# Substitutions in a minibinder against an SMI1/KNR4 family protein

The target was an SMI1/KNR4 family protein from Micrococcales, possibly a single domain of it.

Target sequence: MTQRPALPELYERMVEAELTEIHPWALLLGDKWEHRATHIEEVFPGWEIVPFARRTDNDDVACWDGHRVVLIDDYDLMRDNGVVRRHVMREYPSMDEWLHTAVQDFIEFGPL

Starting binder sequence: SKEALLKLLDKLGEANVKRYKSGSGATPAGKKWLKTEYKILKFFAADEKYRSAFDGKFLKDLAGAKGDLKKLRKLMRKFHKKIKKARKKAKKQ

Computed backbone of the complex, before any changes:
């Protein structure tokens, strides 16, 4: 039985508001969540993180660890002596901070 | 923080104006971007800690646009000007 931290209320409010795509970010919902969460557990066994959003233009995935957002790439692994390292490419102190950055990306990735 | 949100909303409004002047706002991609922008604004406007950045007239006008992209573009231009004024006032305080 997997023990995972609960997602912040902000996430639920985003889903309820149908704010599920902020290009290039997309929330991981339904089967897409299950597939990505399964892969993360396979690659990083026992890491108590919950994926919630991915970049649509690369393999970056944003995960909640209970108190911060960590950005990881479960398809571009780093290894220490043959063991997969839990590499965090970037962290955000809250999901609100991630959301503000996601909106900034949206501004930058819009049509010219 | 409220200042951080106002800065973000200012940049969002600036991008809206820029894309409409260039014509890219009228393309299918630009229309989708504008619809997403609308969802972002509604989301932040519904958040009690950020609602004070949005006056009641703006919220009425936003609802009244009903997906009319011409109306939304004009509303965002006015909103952008208001946000710039609000940021200047907050900075002085």
């Amino acid at each position: 039985m997997t023990q995972r931290p609960a997602l912040p209320e902000l996430y639920e409010r985003m889903v309820e508001a149908e704010l599920t795509e902020i290009h290039p970010w997309a929330l991981l919902l339904g089967d897409k969540w299950e597939h990505r969460a399964t892969h993360i557990e396979e690659v990083f066994p026992g890491w108590e993180i919950v994926p919630f959003a991915r970049r649509t233009d690369n393999d970056d995935v944003a995960c909640w660890d209970g108190h911060r957002v960590v950005l990881i790439d479960d398809y571009d692994l780093m290894r220490d002596n043959g063991v997969v390292r839990r590499h965090v490419m970037r962290e955000y102190p809250s999901m609100d901070e991630w959301l503000h950055t996601a909106v900034q990306d949206f501004i930058e990735f819009g049509p010219l | 923080s409220k200042e951080a949100l106002l800065k973000l909303l200012d940049k969002l409004g600036e991008a809206n104006v820029k894309r409409y002047k260039s014509g890219s706002g009228a393309t299918p991609a630009g229309k989708k971007w504008l619809k997403t922008e609308y969802k972002i604004l509604k989301f932040f406007a519904a958040d009690e800690k950020y609602r004070s950045a949005f006056d009641g007239k703006f919220l009425k006008d936003l609802a009244g646009a009903k997906g009319d992209l011409k109306k939304l573009r004009k509303l965002m231009r006015k909103f952008h000007k208001k946000i710039k004024k609000a940021r200047k006032k907050a900075k002085k305080q």

All structures and binding outcomes described here were computed, and none was measured.

## Step 1: Arg19 to Met, Ala29 to Met and Phe44 to Tyr

These binder substitutions ranked better than the starting design and gave the first incumbent, or running best. In helix 1, Arg19 had lain against the target's Gly110 and Pro111, hydrogen-bonding to the latter's backbone; Met gave up that bond for nonpolar contact with Pro111 and Leu112. In helix 2, Met29 kept alanine's contact with Pro111, while Tyr44 retained the target's Leu99 but lost His100. Hydrophobic cover of the target's terminal loop may have helped, although no substitution was tested alone.

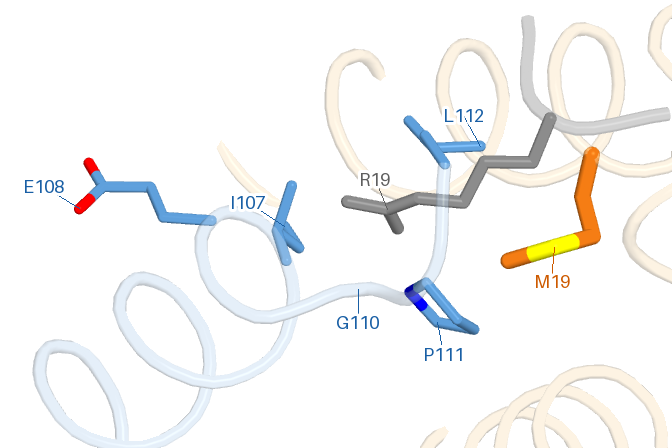
Arg19 to Met near target Gly110, Pro111 and Leu112, with the old side chain gray, the new one orange and target residues blue. These views use one predicted model apiece and draw its polar contacts as dashes; the description keeps to bonds found in a majority of the models.

## Step 2: Met19 to Leu and Gly30 to Pro

Predicted affinity fell, and the incumbent stayed. Shorter and branched, Leu19 only grazed the target's Pro111 and Leu112. Pro30 lost glycine's faint contact with Pro111, and the binder's Trp33 lost its hydrogen bond to the backbone of target Phe106. Reduced reach or a proline-distorted helix 2 could have been responsible.

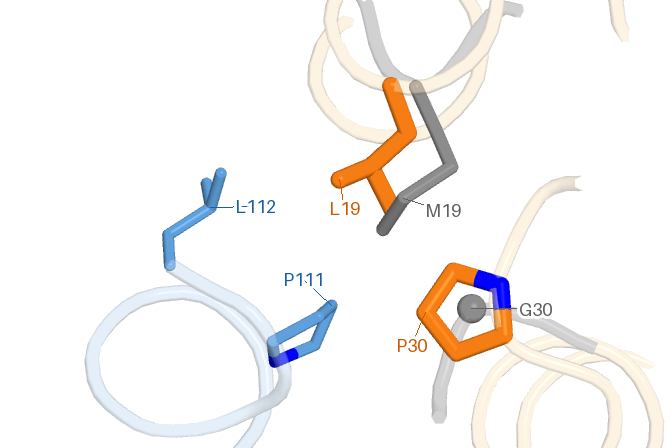
Met19 to Leu and Gly30 to Pro beside target Pro111 and Leu112.

## Step 3: Leu8 to Phe and Ile40 to Val

This pair was predicted to be severely damaging and was discarded. Leu8, in helix 1, had rested on the target's His100, Val103 and Gln104, whereas Phe met Val103 and Ile107. Trimming Ile40 in helix 2 preserved contact with target Val103 but surrendered Leu19 and Phe106. The binder's Leu12 also left Phe106, suggesting a poorer fit over this hydrophobic patch.

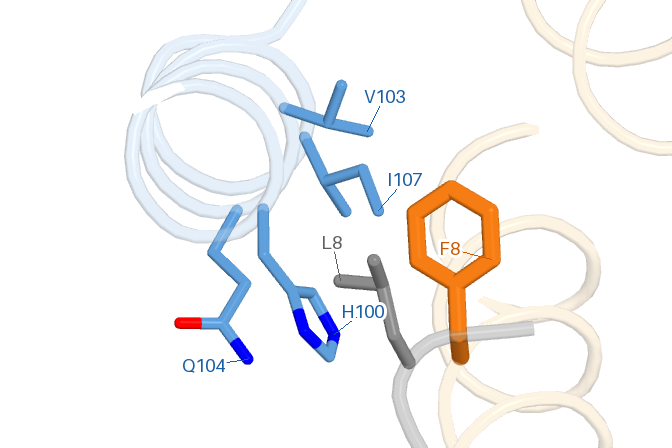
Leu8 to Phe with target His100, Val103, Gln104 and Ile107.

## Step 4: Lys11 to His and Leu12 to Val

The variant ranked far below the incumbent. Binder position 11 merely brushed the target's Ile107 with either side chain. Leu12 had spanned target Phe106 and Ile107, but Val reached only Ile107, and the binder's Met29 came away from Pro111. The shorter side chain at 12 was the likelier cause.

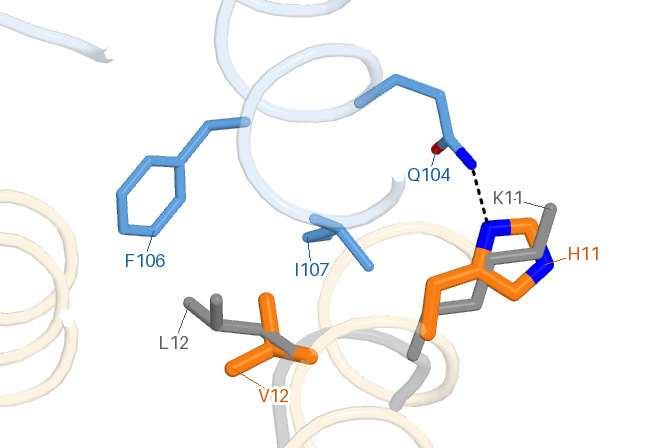
Leu12 to Val and Lys11 to His near target Gln104, Phe106 and Ile107.

## Step 5: Lys18 to Arg and Ile40 to Tyr

These substitutions were expected to reduce affinity sharply and were dropped. Neither residue at binder position 18 engaged the target steadily, and Tyr40 met the same target residues as Ile: Leu19, Val103 and Phe106. The contacts did not explain the loss, though a bulky ring with a polar hydroxyl may fit this nonpolar site poorly.

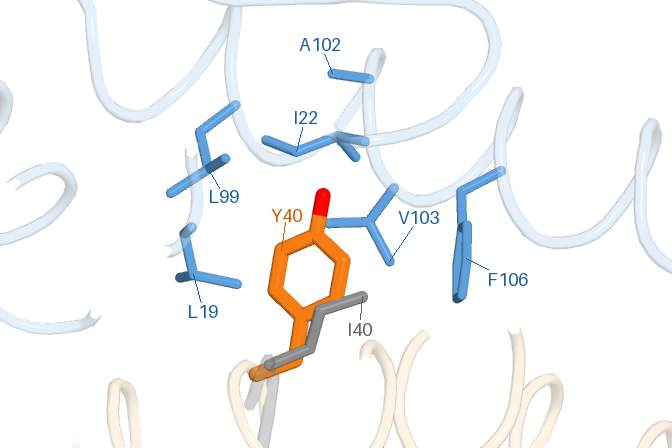
Ile40 to Tyr among target Leu19, Ile22, Leu99, Ala102, Val103 and Phe106.

## Step 6: Ala4 to Lys and Lys49 to Arg

Both together were predicted to be tolerated, without displacing the incumbent. Where Ala4 had only skimmed the target's His100, Lys lay against it and formed a salt bridge with Glu97. In helix 3, Arg49 preserved lysine's bridge to target Asp96 but approached the positively charged Arg13. Attraction and repulsion may have cancelled, or both may have mattered little.

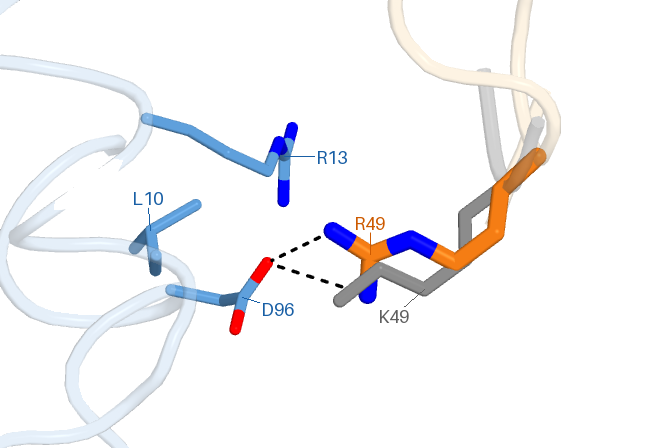
Lys49 to Arg beside target Leu10, Arg13 and Asp96.

## Step 7: Lys11 to Glu and Lys49 to Arg

The ranking hardly moved, so the incumbent remained. Arg49 again paired with the target's Asp96 close to Arg13. Glu11 added only a glancing contact with target Gln104 to the one with Ile107. Tolerance of this charge reversal suggested that binder position 11 was peripheral.

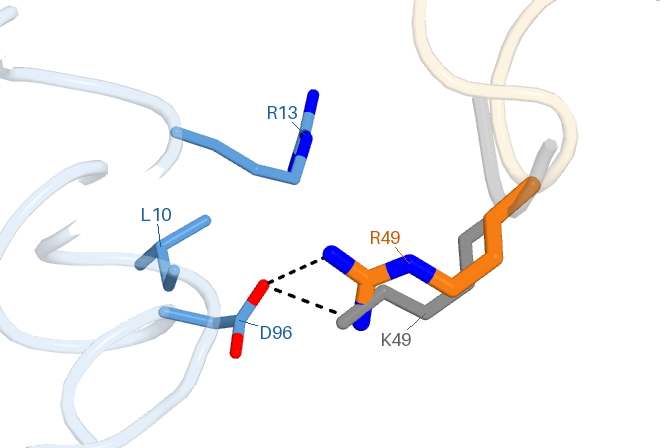
Lys49 to Arg with target Leu10, Arg13 and Asp96.

## Step 8: Met29 to Ile and Phe43 to Gln

Predicted affinity fell steeply, and the variant was set aside. It could not be placed reliably on the target, so its contacts were unknown. Met29 had touched only target Pro111, whereas Phe43, in helix 2, had nestled among Leu10, Arg13, Met14, Leu19 and Leu99. A polar amide would plausibly be a poor replacement for a ring in that largely hydrophobic pocket.

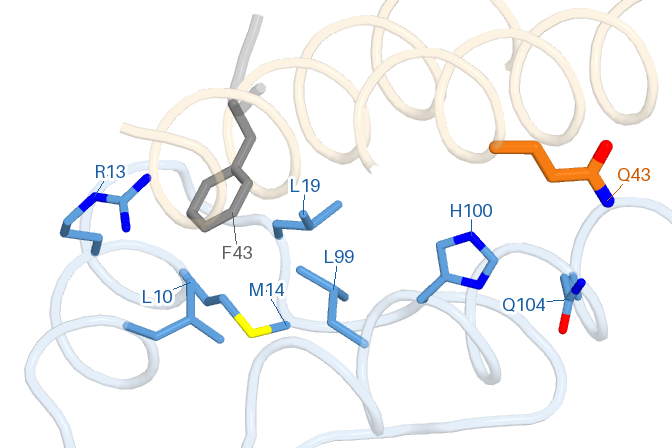
Phe43 to Gln, overlaid on the incumbent's pose, near target Leu10, Arg13, Met14, Leu19 and Leu99.

## Step 9: Leu5 to Pro, Phe43 to Asn and Lys49 to Phe

This combination ranked far worse than the incumbent and gave no dependable binding arrangement. Leu5 had scarcely met the target's His100, but proline could disrupt helix 1. Asn43 removed the ring from the pocket, and Phe49 removed the charge that had paired with target Asp96. Any of these could have contributed.

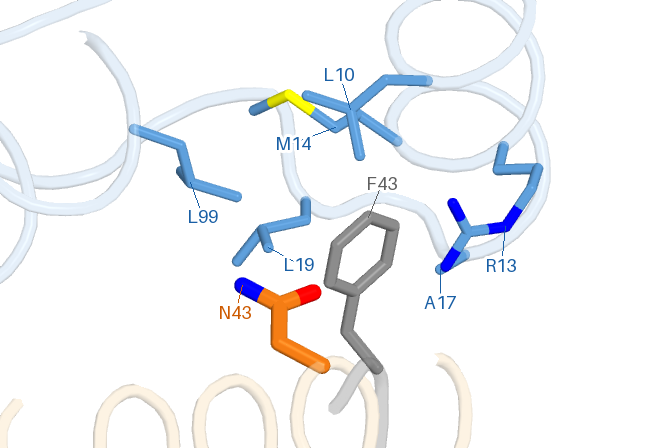
Phe43 to Asn, overlaid on the incumbent's pose, amid target Leu10, Arg13, Met14, Ala17, Leu19 and Leu99.

## Step 10: Leu12 to Ala, Ser24 to Ala and Tyr44 to Val

The three were predicted to be strongly damaging and were not kept. Ala12, like Val before it, retained the target's Ile107 but lost Phe106. In the loop after helix 1, Ala24 lacked serine's hydrogen bond to the target's Pro111 backbone, and Val44 lost tyrosine's contact with Leu99. New contacts from the binder's Leu8 and Trp33 to Ile107 apparently did not compensate.

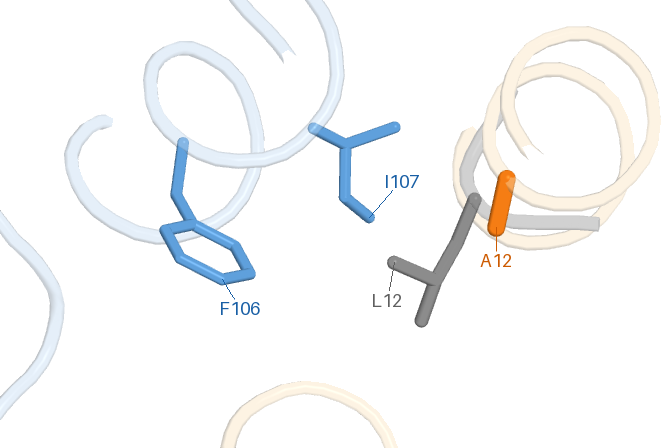
Leu12 to Ala beside target Phe106 and Ile107.

## Step 11: Ser24 to Ile and Asp47 to Pro

Predicted affinity was essentially unchanged, and the incumbent stood. Ile24 exchanged serine's hydrogen bond for nonpolar contact with the target's Pro111 and Leu112. In the loop after helix 2, Pro47 gave up a salt bridge to target Arg13 but also removed a negative charge near Asp96. The binder's Phe43 gained a backbone hydrogen bond to Arg13, so gains may have balanced losses.

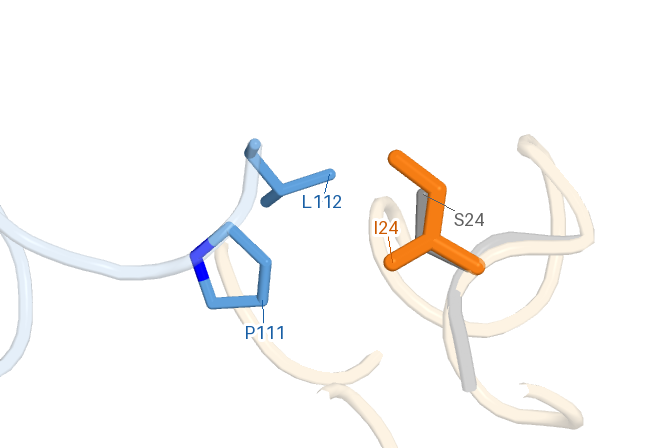
Ser24 to Ile beside target Pro111 and Leu112.

## Step 12: Met29 to Ala and Arg87 to Gln

This pair was predicted to be advantageous and became the incumbent. The restored Ala29 only grazed the target's Pro111, while Gln87, in helix 5, lightly touched Asp96 and His100, where Arg had made no lasting contact.

The binder also shifted. Its Leu8 left target His100, Val103 and Gln104, and helix 5 engaged: Met76 settled on Ile107, Arg77 formed a salt bridge with Glu108, and His80 hydrogen-bonded to the His100 backbone. This rearrangement probably mattered more than the substituted residues' own contacts, but which substitution prompted it was unclear.

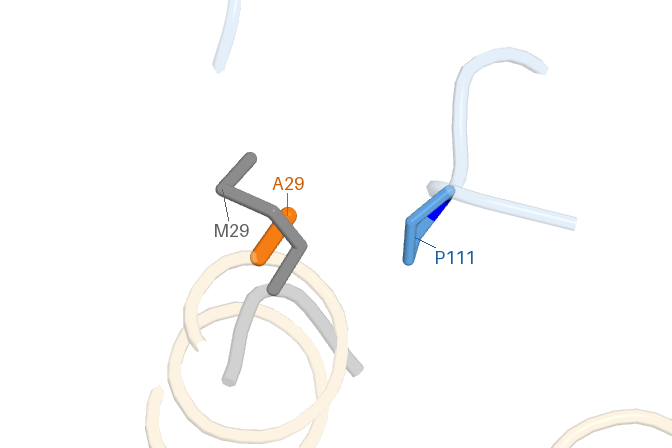
Met29 to Ala beside target Pro111.

## Step 13: Ala29 to Leu, Ile40 to Met and Phe43 to Leu

The variant ranked lower and was not carried forward. Leu29 found no steady partner, and Met40 kept the target's Leu19 and Val103 but lost Phe106. Leu43 touched target Arg13 and Met14, with a backbone hydrogen bond to Arg13, but no longer reached Leu10, Leu19 or Leu99. The binder shifted again, losing the new helix 5 contacts. Hydrophobicity alone, without the right shape, seemed insufficient.

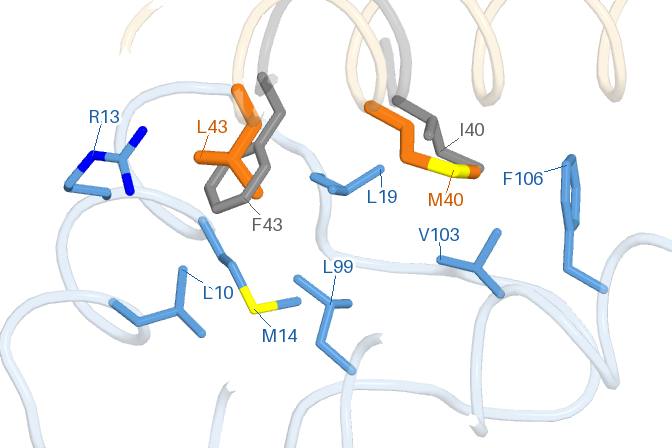
Phe43 to Leu and Ile40 to Met near target Leu10, Arg13, Met14, Leu19, Leu99, Val103 and Phe106.

## Step 14: Phe43 to Gln and Met76 to Pro

A large drop in affinity was predicted, leaving the incumbent in place. No reliable complex emerged. Gln43 again withdrew the ring from its pocket, while Pro76 removed the methionine that had covered the target's Ile107 and may have kinked helix 5.

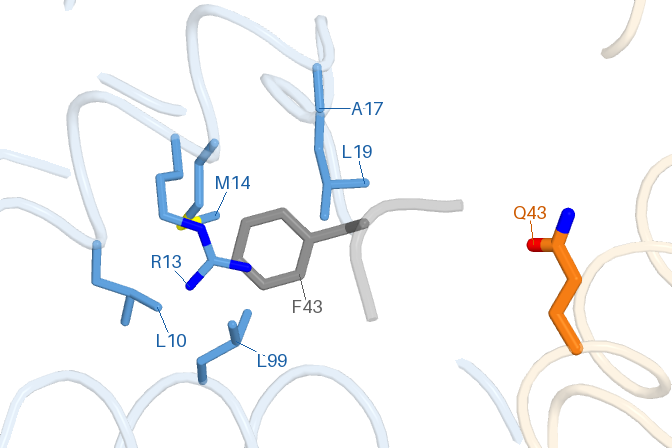
Phe43 to Gln, overlaid on the incumbent's pose, among target Leu10, Arg13, Met14, Ala17, Leu19 and Leu99.

## Step 15: Met19 to Arg and Trp33 to Arg

These substitutions were expected to enhance affinity, and the variant became the incumbent. Binder position 19 now had no steady target contact as either Met or Arg. In helix 2, Trp33 had covered the target's Phe106, Gly110 and Pro111 and hydrogen-bonded to the Phe106 backbone. Arg33 lay along Phe106, Ile107 and Leu112 and bonded to the backbones of Phe106, Ile107, Gly110 and Pro111.

A guanidinium group suits the carbonyl oxygens exposed where a helix ends. That made Arg33 the likelier source of the gain, although it was not tested alone.

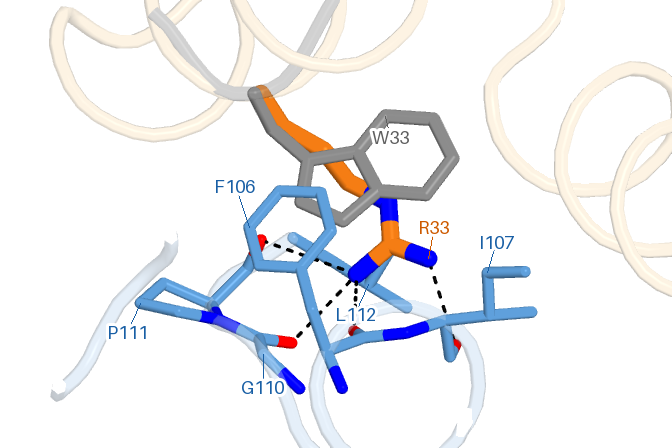
Trp33 to Arg with target Phe106, Ile107, Gly110, Pro111 and Leu112.

## Step 16: Lys39 to Arg, Arg73 to Lys and Gln87 to Lys

The variant ranked about level with the incumbent, which was retained. Arg39, like Lys, rested on the target's Glu18. In helix 5, Lys73 kept arginine's hydrogen bond to the target's Glu108 backbone but lost the salt bridge and the bond to Ile107. Lys87 stayed against target His100 and gained bridges to Asp96 and Glu97, while the binder's Lys91 lost its bridge to Glu97. Charge pairs appeared to be redistributed without net benefit.

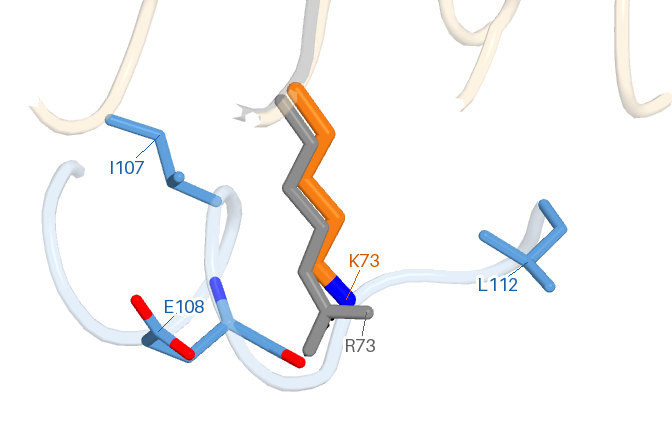
Arg73 to Lys near target Ile107, Glu108 and Leu112.

## Step 17: Leu69 to Ile and Lys91 to His

These helix 5 substitutions were predicted to be tolerated but were not adopted. Ile69 preserved leucine's contact with the target's Leu112. His91 lost the salt bridge to target Glu97, suggesting that this outlying pair contributed little.

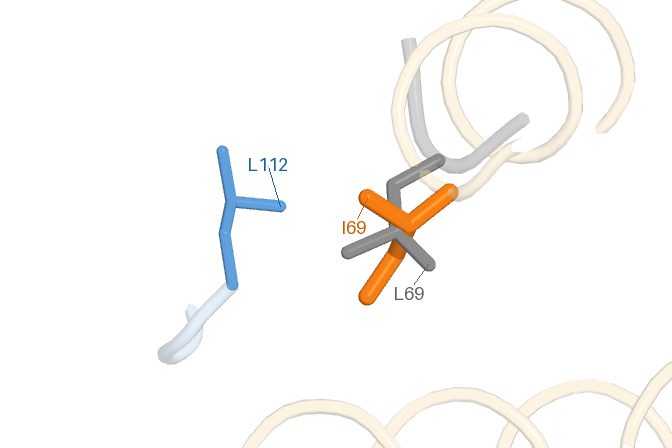
Leu69 to Ile beside target Leu112.

## Step 18: Phe43 to Lys and His80 to Asn

The variant ranked far worse than the incumbent, and its position on the target was unresolved. Lys43 would have put a positive charge into the hydrophobic pocket beside the target's Arg13. Asn80 removed a ring that had lain against target Val103, Gln104 and Ile107, and both changes may have been costly.

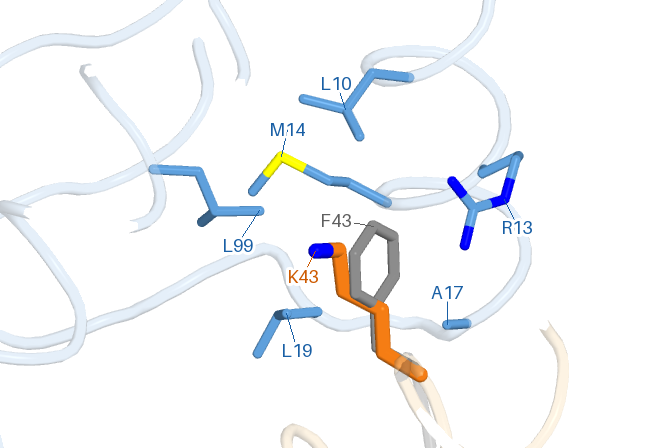
Phe43 to Lys, overlaid on the incumbent's pose, near target Leu10, Arg13, Met14, Ala17, Leu19 and Leu99.

## The final design

The best design was that of step 15, which ranked far better than the start and had a confidently predicted interface. Positions 19 and 29 had reverted, leaving Trp33 to Arg, Phe44 to Tyr and Arg87 to Gln as the net substitutions.

Final binder sequence: SKEALLKLLDKLGEANVKRYKSGSGATPAGKKRLKTEYKILKFYAADEKYRSAFDGKFLKDLAGAKGDLKKLRKLMRKFHKKIKKAQKKAKKQ

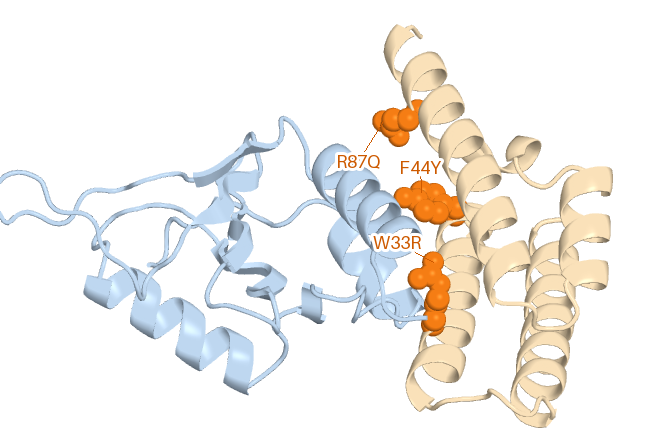
The final complex, with the target pale blue, the binder pale orange and side chains differing from the start as orange spheres.

## What the predictions favored

Binder helices 2 and 5 carried the final interface. The predictions favored Phe43 in the target pocket of Leu10, Arg13, Met14, Ala17, Leu19 and Leu99, and the compact, nonpolar Ile40 against Leu19, Val103 and Phe106. They also favored Arg33 donating hydrogen bonds to the target backbone between Phe106 and Pro111.

From helix 5, the preferred arrangement set an aliphatic residue at 69 against target Leu112, with Met76 and His80 around Ile107. Basic binder residues faced the target's Glu21, Glu97 and Glu108, although several salt bridges could be exchanged or lost with little predicted effect.

The predictions disfavored designs with a polar, charged or smaller residue at binder position 43, Val, Met or Tyr at 40, or proline within a helix, as well as those that shortened Leu12 while helix 1 was engaged. Because every substitution came with others, these preferences remained inferences.